Student: The target is a Rap1a immunity protein domain-containing protein from Alphaproteobacteria: MMKRLFFFALLFLSLPKQDVFAFEDRRTVELMLVGCRFQAQRPAPVRDAEWSQSFECRDALRTIVADGRRQPKFLSSCVPDSVTEHEIARAVVQILERNPERFKERFDIRATTALHEAWPCP

The starting nanobody is: QVQLQESGGGLVQAGGSLRLSCAASGHTSSIRVFGWFRQAPGKEREFVGAINWRGGSTSYADSVKDRFTISRDNAKNTVYLEMNNLKPEDTAVYYCAARSYDDEENTLEAYKYYWGQGTQVTVSS

Predicted starting complex, target first:
């Protein structure tokens, strides 16, 4: 016995979404921006709290950048090897901060769109 | 709450090796990052390196890159700092730190920091 809503939810969940950053990281833009603002700076802060948030931002952005060419064309990003991780964070911060009303949205999705805006693939 | 216990410090000759351990207990499922810090006499505490608990990616200070390695044992809730080719300037109290995030809160207050008591490492010339 399956309800119609449950059946449709199963079909929706089976769609391939491997090219988008994973659902398991539910952190919002506002949570991640704290660390990403530090990551955007040079040199990185040496204080206990700020470096761990900067590290988490760097690590999250590394994953998103690595998957960039595999995203659908409307989300794909092609970050050149010459661009530093600090520059990547700076671009993402600048783009995301334009829309503070969207800070409760998921960081992985919003950062993917920010990288597409900054470094779209040809 | 998370508790951190460091071990493995001691006296070692220059060029030698030591492995520090940091065992975590309590609400360890919330831990996202482990870090190692050190503080030499008369100096500020400095970052040594960090590991992402879930993915295992690492970061190191330039002064220890290629000599120190951070690893984890998920089954034991333990992080290690393997220190090779030790130098007298590596002499310090070494601290383990953890940063946790409570997904249920999903606010800035969800982040908590925990610190060990430190373990002395002394490198003789």
């Amino acid at each position: 016995m399956m309800k119609r809503l449950f059946f449709f939810a199963l079909l929706f969940l089976s769609l391939p979404k491997q090219d988008v950053f994973a659902f398991e990281d539910r952190r919002t833009v506002e949570l991640m921006l704290v660390g990403c603002r530090f990551q955007a700076q040079r040199p990185a802060p040496v204080r206990d709290a700020e470096w761990s948030q900067s590290f988490e931002c760097r690590d999250a952005l590394r994953t998103i950048v690595a998957d960039g060419r595999r995203q659908p064309k409307f989300l794909s990003s092609c970050v050149p090897d010459s661009v530093t991780e600090h520059e990547i964070a700076r671009a993402v911060v600048q783009i995301l901060e334009r829309n503070p009303e969207r800070f409760k949205e998921r960081f992985d999705i919003r950062a993917t769109t920010a990288l597409h805006e900054a470094w779209p693939c040809p | 709450q998370v508790q951190l216990q460091e071990s493995g410090g001691g006296l070692v000759q220059a060029g030698g090796s030591l492995r520090l351990s940091c065992a975590a207990s309590g609400h360890t499922s919330s831990i996202r990052v482990f870090g190692w810090f050190r503080q030499a006499p008369g100096k500020e505490r400095e970052f040594v390196g960090a590991i992402n608990w879930r993915g295992g990616s690492t970061s190191y200070a330039d002064s220890v890159k290629d000599r120190f390695t951070i690893s984890r044992d998920n089954a034991k809730n333990t992080v290690y700092l393997e220190m090779n080719n030790l130098k007298p300037e590596d002499t310090a109290v070494y601290y383990c730190a953890a940063r946790s995030y409570d997904d249920e809160e999903n606010t800035l207050e969800a982040y908590k920091y925990y610190w060990g008591q430190g373990t002395q490492v002394t490198v003789s010339s």

Tutor: Every structure and binding effect we discuss is computed, not measured.

Student: Numbering sequentially along each chain, the binder's Ser59 in CDR2 lies against target Phe55. Is S59R enhancing, neutral or detrimental?

Tutor: Enhancing, by prediction. Arginine keeps that contact and hydrogen-bonds to target Gln39 and Ser54. Its reach probably outweighs the like charge of nearby target Arg58. This becomes the working design.

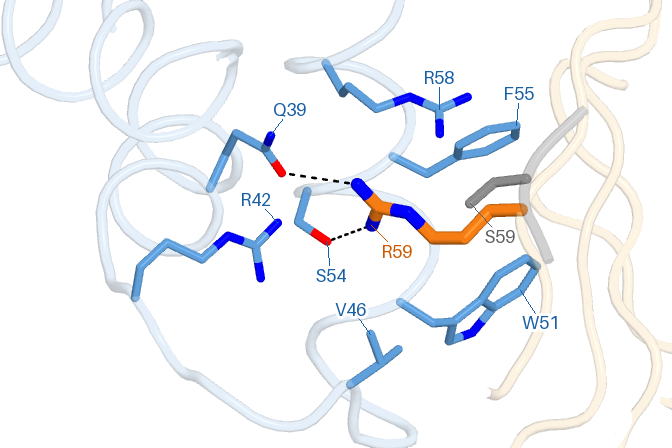
S59R near target Gln39, Ser54, Phe55 and Arg58, with the old side chain gray, the new one orange and target residues blue. Dashes in these pictures mark polar contacts in a single prediction; a bond that most other predictions lack is treated as absent in the text.

Student: What do R59N and L108V do to the interaction? They remove that arginine and a CDR3 leucine touching target Leu31.

Tutor: They are predicted to loosen it greatly, leaving no reliable pose. Both side chains shorten and may fall short of their partners. Arg59 and Leu108 stay.

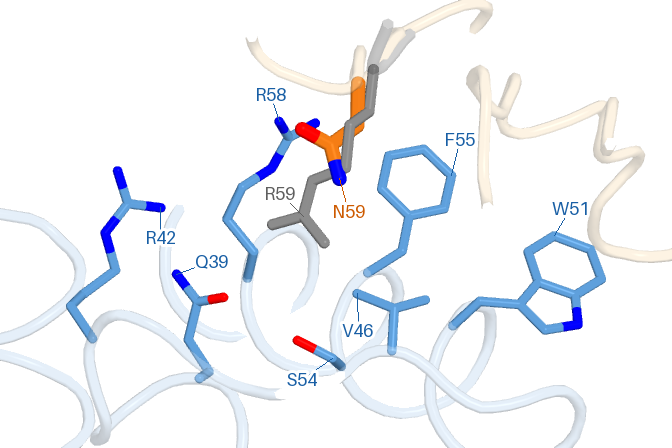
R59N with target Gln39, Ser54, Phe55 and Arg58.

Student: Ala50 in CDR2 meets target Trp51 and Phe55, and Tyr101 in CDR3 meets target Arg27 and Leu31. True or false: A50V with Y101F boosts affinity.

Tutor: True, predicted affinity rises, and both join the working design. The partners are unchanged. Valine may fill the space by the rings better, and phenylalanine sheds a hydroxyl, but their effects can't be separated.

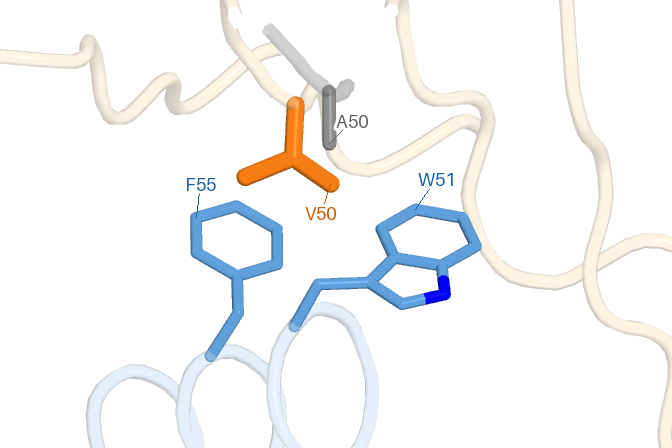
A50V beside target Trp51 and Phe55.

Student: In CDR3, Arg99 touches target Ser52 and Gln53 and pairs with Glu56, while Tyr111 hydrogen-bonds to target Arg27. Are R99E and Y111N bad news for binding?

Tutor: Yes, very bad in the model, which finds no dependable arrangement. Glutamate would probably repel target Glu56, and asparagine lacks tyrosine's reach. Neither is kept.

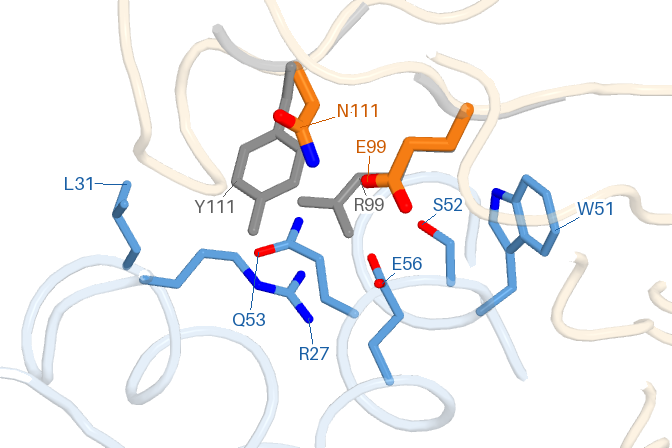
R99E and Y111N, overlaid on the earlier pose, near target Arg27, Ser52 and Glu56.

Student: The backbone of Thr58 in CDR2 hydrogen-bonds to target Arg58, and Leu108 still touches target Leu31. Do T58P and L108A impair binding?

Tutor: Yes, predicted binding is severely impaired, with no trustworthy pose, so both are dropped. Proline constrains the backbone and lacks an amide hydrogen, while alanine gives up hydrophobic surface. Either could be responsible.

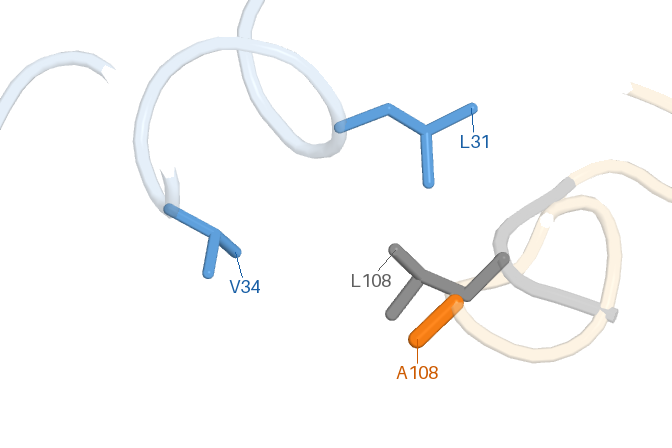
L108A with target Leu31 and Val34.

Student: Phe34 in CDR1 only grazes target Trp51, as Ile51 in CDR2 does target Phe55. How would you classify F34A with I51D?

Tutor: Strongly detrimental, as computed, and discarded. Both positions remain marginal, though Tyr111 loses its bond to target Arg27. They usually face a nanobody's core, so a cavity or buried charge may unsettle the loops.

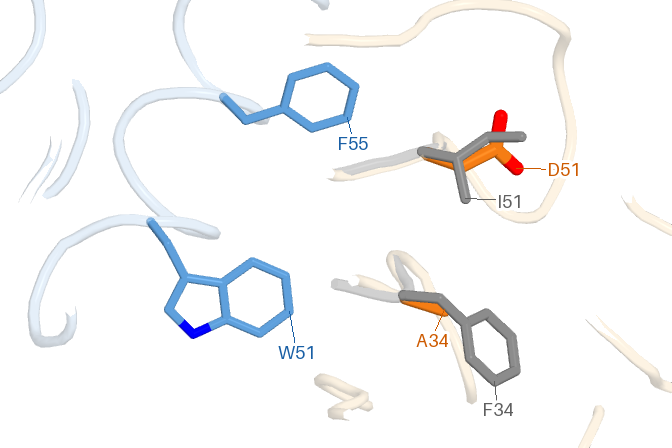
F34A and I51D near target Trp51 and Phe55.

Student: Say what I51W and Y111W do, replacing that same isoleucine and the tyrosine bonded to target Arg27.

Tutor: They sharply loosen the modelled interaction, and no convincing pose emerges. Tryptophan may be too bulky at either site, and it lacks tyrosine's hydroxyl. The working design stands.

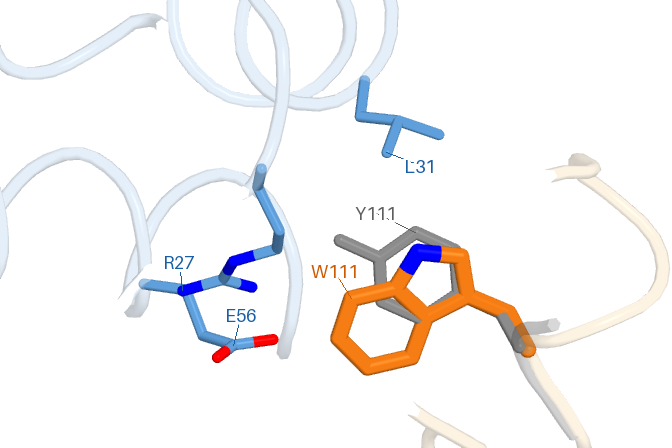
Y111W, overlaid on the earlier pose, with target Arg27, Leu31 and Glu56.

Student: Gly35 in CDR1 sits just within reach of target Trp51. True or false: G35F raises affinity.

Tutor: False; predicted affinity falls steeply and the pose becomes uncertain. Glycine probably leaves room for the target's tryptophan, which a large side chain would crowd. It stays.

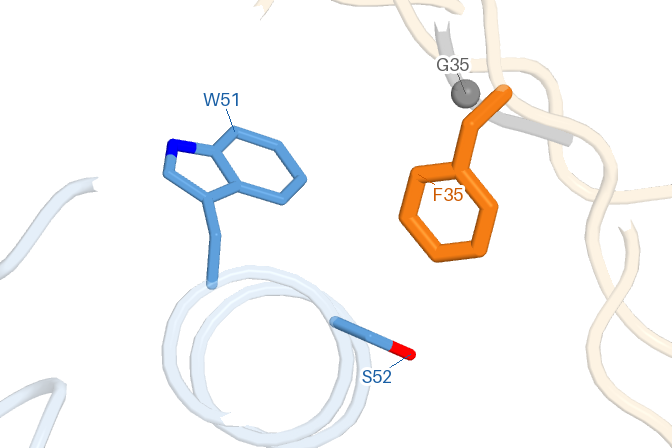
G35F beside target Trp51 and Ser52.

Student: Val33 in CDR1 contacts target Trp51, Phe55 and Glu56, and Asn106 in CDR3 bonds to the backbone of target Arg26. Is V33I with N106D bad news?

Tutor: Yes, predicted binding weakens, so neither is kept. Isoleucine adds a contact with target Ser52, but aspartate loses the backbone bond, plausibly because it cannot donate a hydrogen. That may outweigh the extra packing.

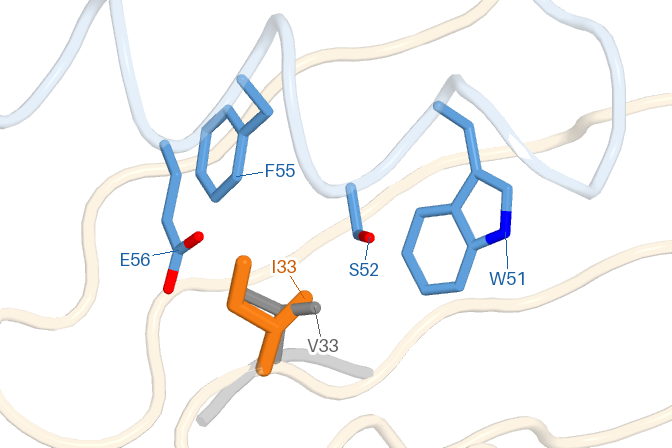
V33I among target Trp51, Ser52, Phe55 and Glu56.

Student: Val50 rests against target Trp51 and Phe55, and Phe101 against target Arg27 and Leu31. Do V50M and F101D impair binding?

Tutor: Yes, heavily in the prediction, and both are rejected. Methionine retains only target Phe55, and aspartate finds no lasting partner. Methionine may be too long, and a charge seems a poor substitute for the ring.

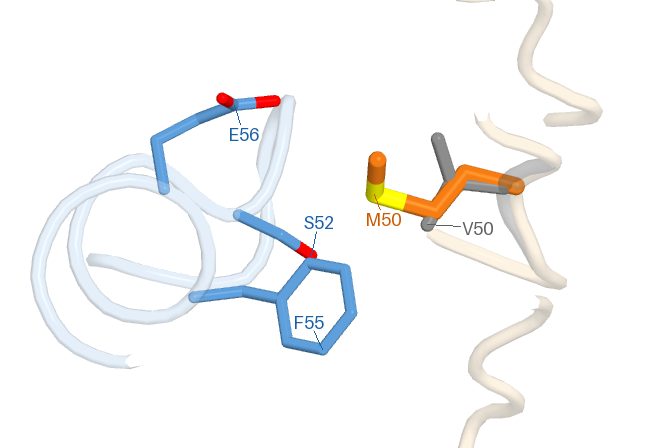
V50M near target Ser52, Phe55 and Glu56, with the old binder overlaid on the new pose.

Student: Arg32 in CDR1 forms salt bridges with target Asp25 and Glu56, close to target Arg27. Val33 touches target Trp51, Phe55 and Glu56. Classify R32Q with V33F.

Tutor: Enhancing, by prediction, and the working design takes both. Glutamine gives up the salt bridges but removes the like charge beside target Arg27. Phenylalanine keeps valine's partners, perhaps covering them more fully. Either could account for the gain.

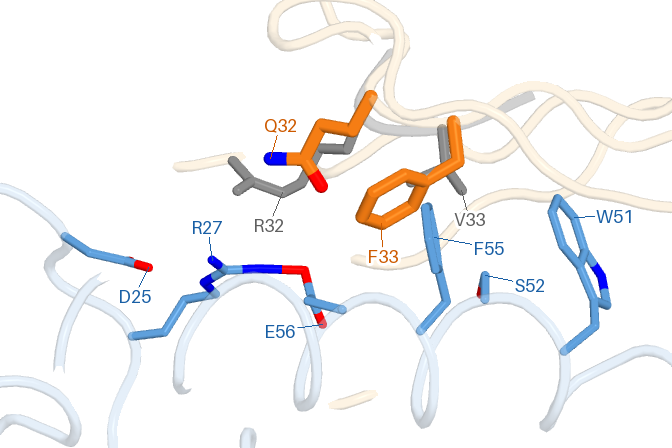
R32Q and V33F with target Asp25, Arg27, Trp51, Phe55 and Glu56.

Student: Leu108 now touches target Leu31 and Val34. Tyr111 lies against target Leu31 and Gln53 and bonds to Glu56. What do L108F and Y111D do?

Tutor: They loosen the computed interaction greatly and are dropped. Phenylalanine keeps target Leu31 and reaches Gln53 and Glu56, but loses Val34. Aspartate holds no stable contact, possibly repelled by target Glu56.

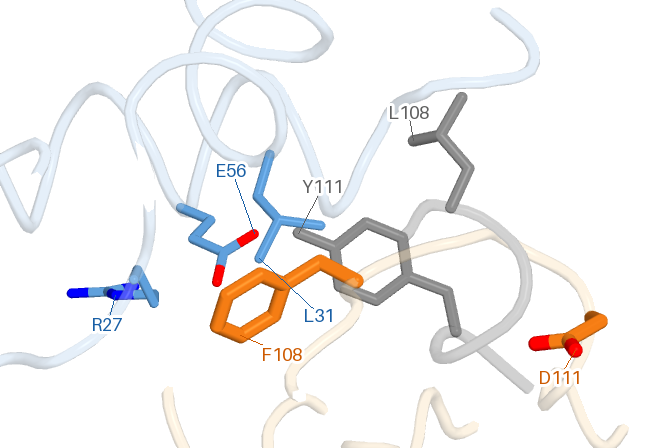
L108F and Y111D near target Arg27, Leu31 and Glu56, with the old binder overlaid on the new pose.

Student: Phe34 skims target Trp51, and Thr107 in CDR3 skims target Leu31. True or false: F34Y with T107V boosts affinity.

Tutor: False; predicted affinity stays about level. Both remain peripheral and similar in shape to what they replace, which probably explains it. The working design is unchanged.

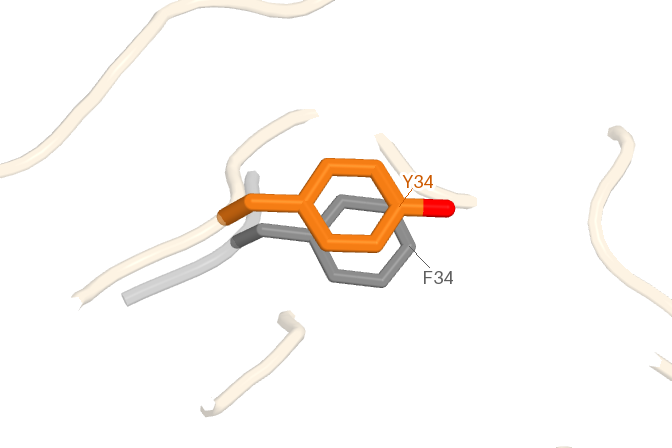
F34Y, with no target residue close enough to draw.

Student: Gln32 only brushes target Arg27 and Glu56. Is Q32Y bad news?

Tutor: Yes, the predicted loss is large, so glutamine stays. Tyrosine makes no persistent target contact. Losing such light contacts hardly explains the drop, though a rigid ring might disturb the loop.

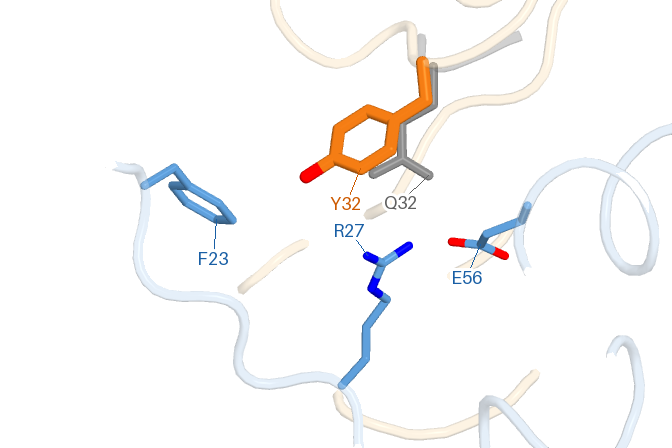
Q32Y near target Phe23, Arg27 and Glu56.

Student: Arg59 bonds to target Gln39 and Ser54, and Tyr111 to target Glu56. Do R59S and Y111R impair binding?

Tutor: No, predicted binding is about the same, and neither is adopted. Serine retains only target Phe55. Arg111 keeps the packing on target Leu31 and Gln53, bonds to Leu31's backbone and forms a salt bridge with Glu56. Gains there may offset losses at 59.

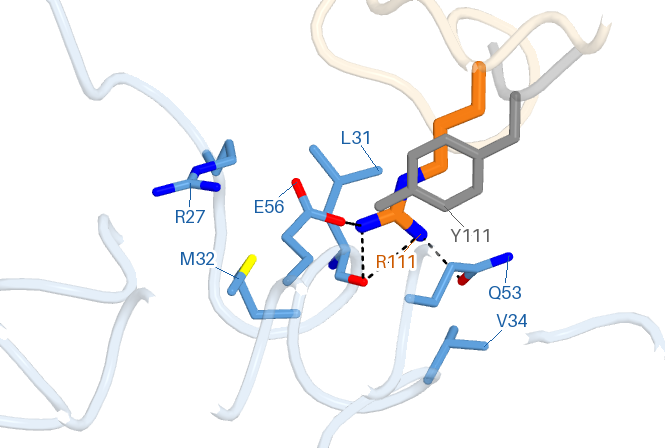
Y111R with target Leu31, Gln53 and Glu56.

Student: Arg59 still holds those bonds. Arg99 touches target Trp51, bonds to Ser52 and pairs with Glu56, near Arg27. Leu108 meets target Leu31 and Val34. Classify R59S, R99T and L108M together.

Tutor: Enhancing in the model, and all three enter the working design. Ser59 keeps target Phe55, and Met108 keeps both hydrophobic partners. Thr99 loses the salt bridge but still bonds to target Ser52. Removing positive charges near target Arg27 and Arg58 may help, though no mutation is isolated.

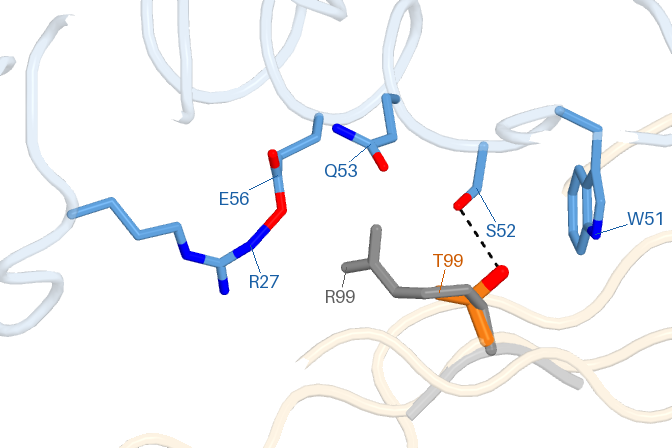
R99T with target Arg27, Trp51, Ser52 and Glu56.

Student: Val50 still sits against target Trp51 and Phe55. What does V50L do?

Tutor: It loosens the predicted interaction, so valine stays. Leucine touches the same rings, so contacts alone don't explain it. Given the methionine variant too, the space probably suits a compact side chain.

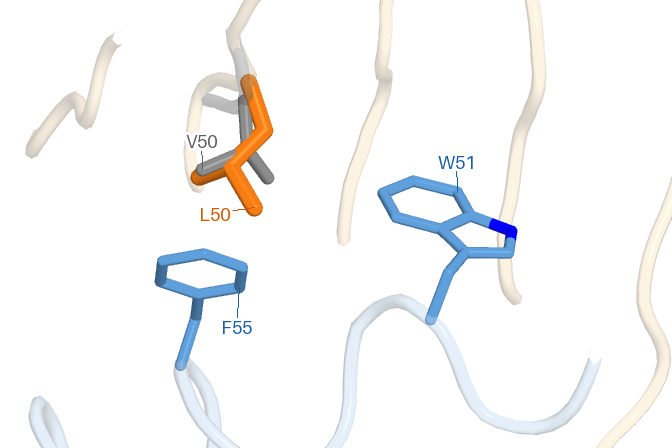
V50L beside target Trp51 and Phe55.

Student: Phe33 contacts target Trp51, Ser52, Phe55 and Glu56, Gly35 borders that tryptophan, and Ser57 in CDR2 bonds to target Asp59. True or false: F33I, G35E and S57Y boost affinity.

Tutor: False; predicted affinity drops sharply, with no credible pose, and none is kept. Isoleucine removes a ring, glutamate puts bulk and charge beside target Trp51, and tyrosine may overshoot target Asp59. Any could contribute.

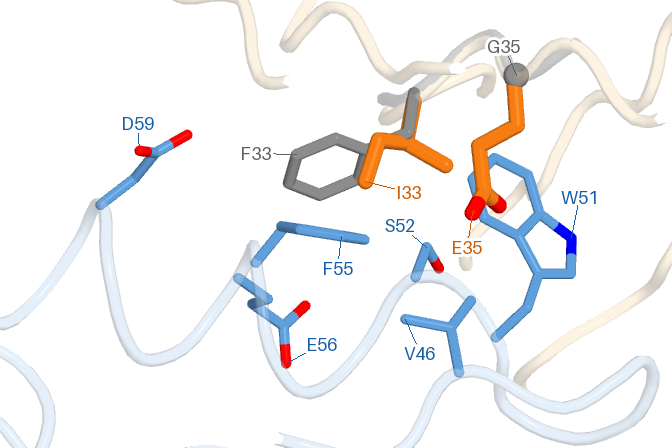
F33I and G35E, overlaid on the earlier pose, near target Trp51, Ser52, Phe55 and Glu56.

Student: Which design is best overall?

Tutor: The one carrying R32Q, V33F, A50V, R99T, Y101F and L108M, with serine restored at 59. It is predicted to bind far better than the start, with a confidently modelled interface: QVQLQESGGGLVQAGGSLRLSCAASGHTSSIQFFGWFRQAPGKEREFVGVINWRGGSTSYADSVKDRFTISRDNAKNTVYLEMNNLKPEDTAVYYCAATSFDDEENTMEAYKYYWGQGTQVTVSS

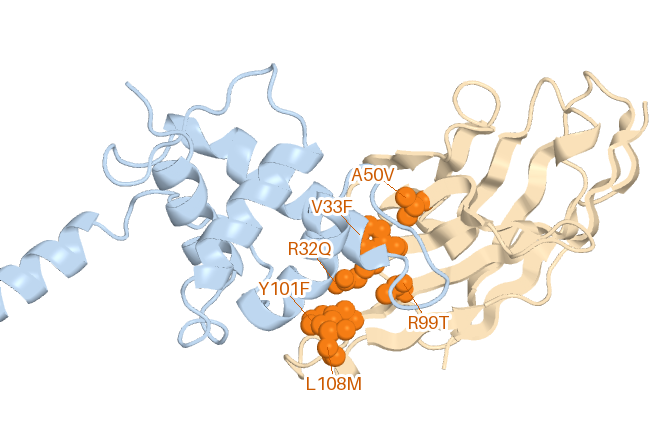
The final complex, target pale blue and binder pale orange, with side chains that differ from the start as orange spheres.

Student: What does this target want from a binder?

Tutor: The predictions favor hydrophobic cover for two patches. Target Trp51 and Phe55 take an aromatic ring at binder position 33 and compact valine at 50, supported by framework Phe37 and Phe47, with Gly35 leaving room. The patch around target Leu31 takes phenylalanine at 101 and a long hydrophobic side chain, methionine or leucine, at 108.

Polar contacts surround these patches. The binder's Asn52 and Ser57 bond to target Asp59, Thr58's backbone to target Arg58, Thr99 to target Ser52, and Asn106 to target Arg26's backbone. Framework Arg45 pairs with target Asp48. Position 111 suits a long hydrogen-bond donor, tyrosine or arginine, that reaches target Glu56. Neutral polar residues serve at 32 and 99, near target Arg27, and 59 accepts serine or arginine.

The predictions most directly disfavor bulky rings at 32 and 35 and leucine at 50. Combined mutations also caution against acidic residues at 99, 101, 106 or 111, shortening 108, proline at 58, and drastic changes to the probable core residues Phe34 and Ile51.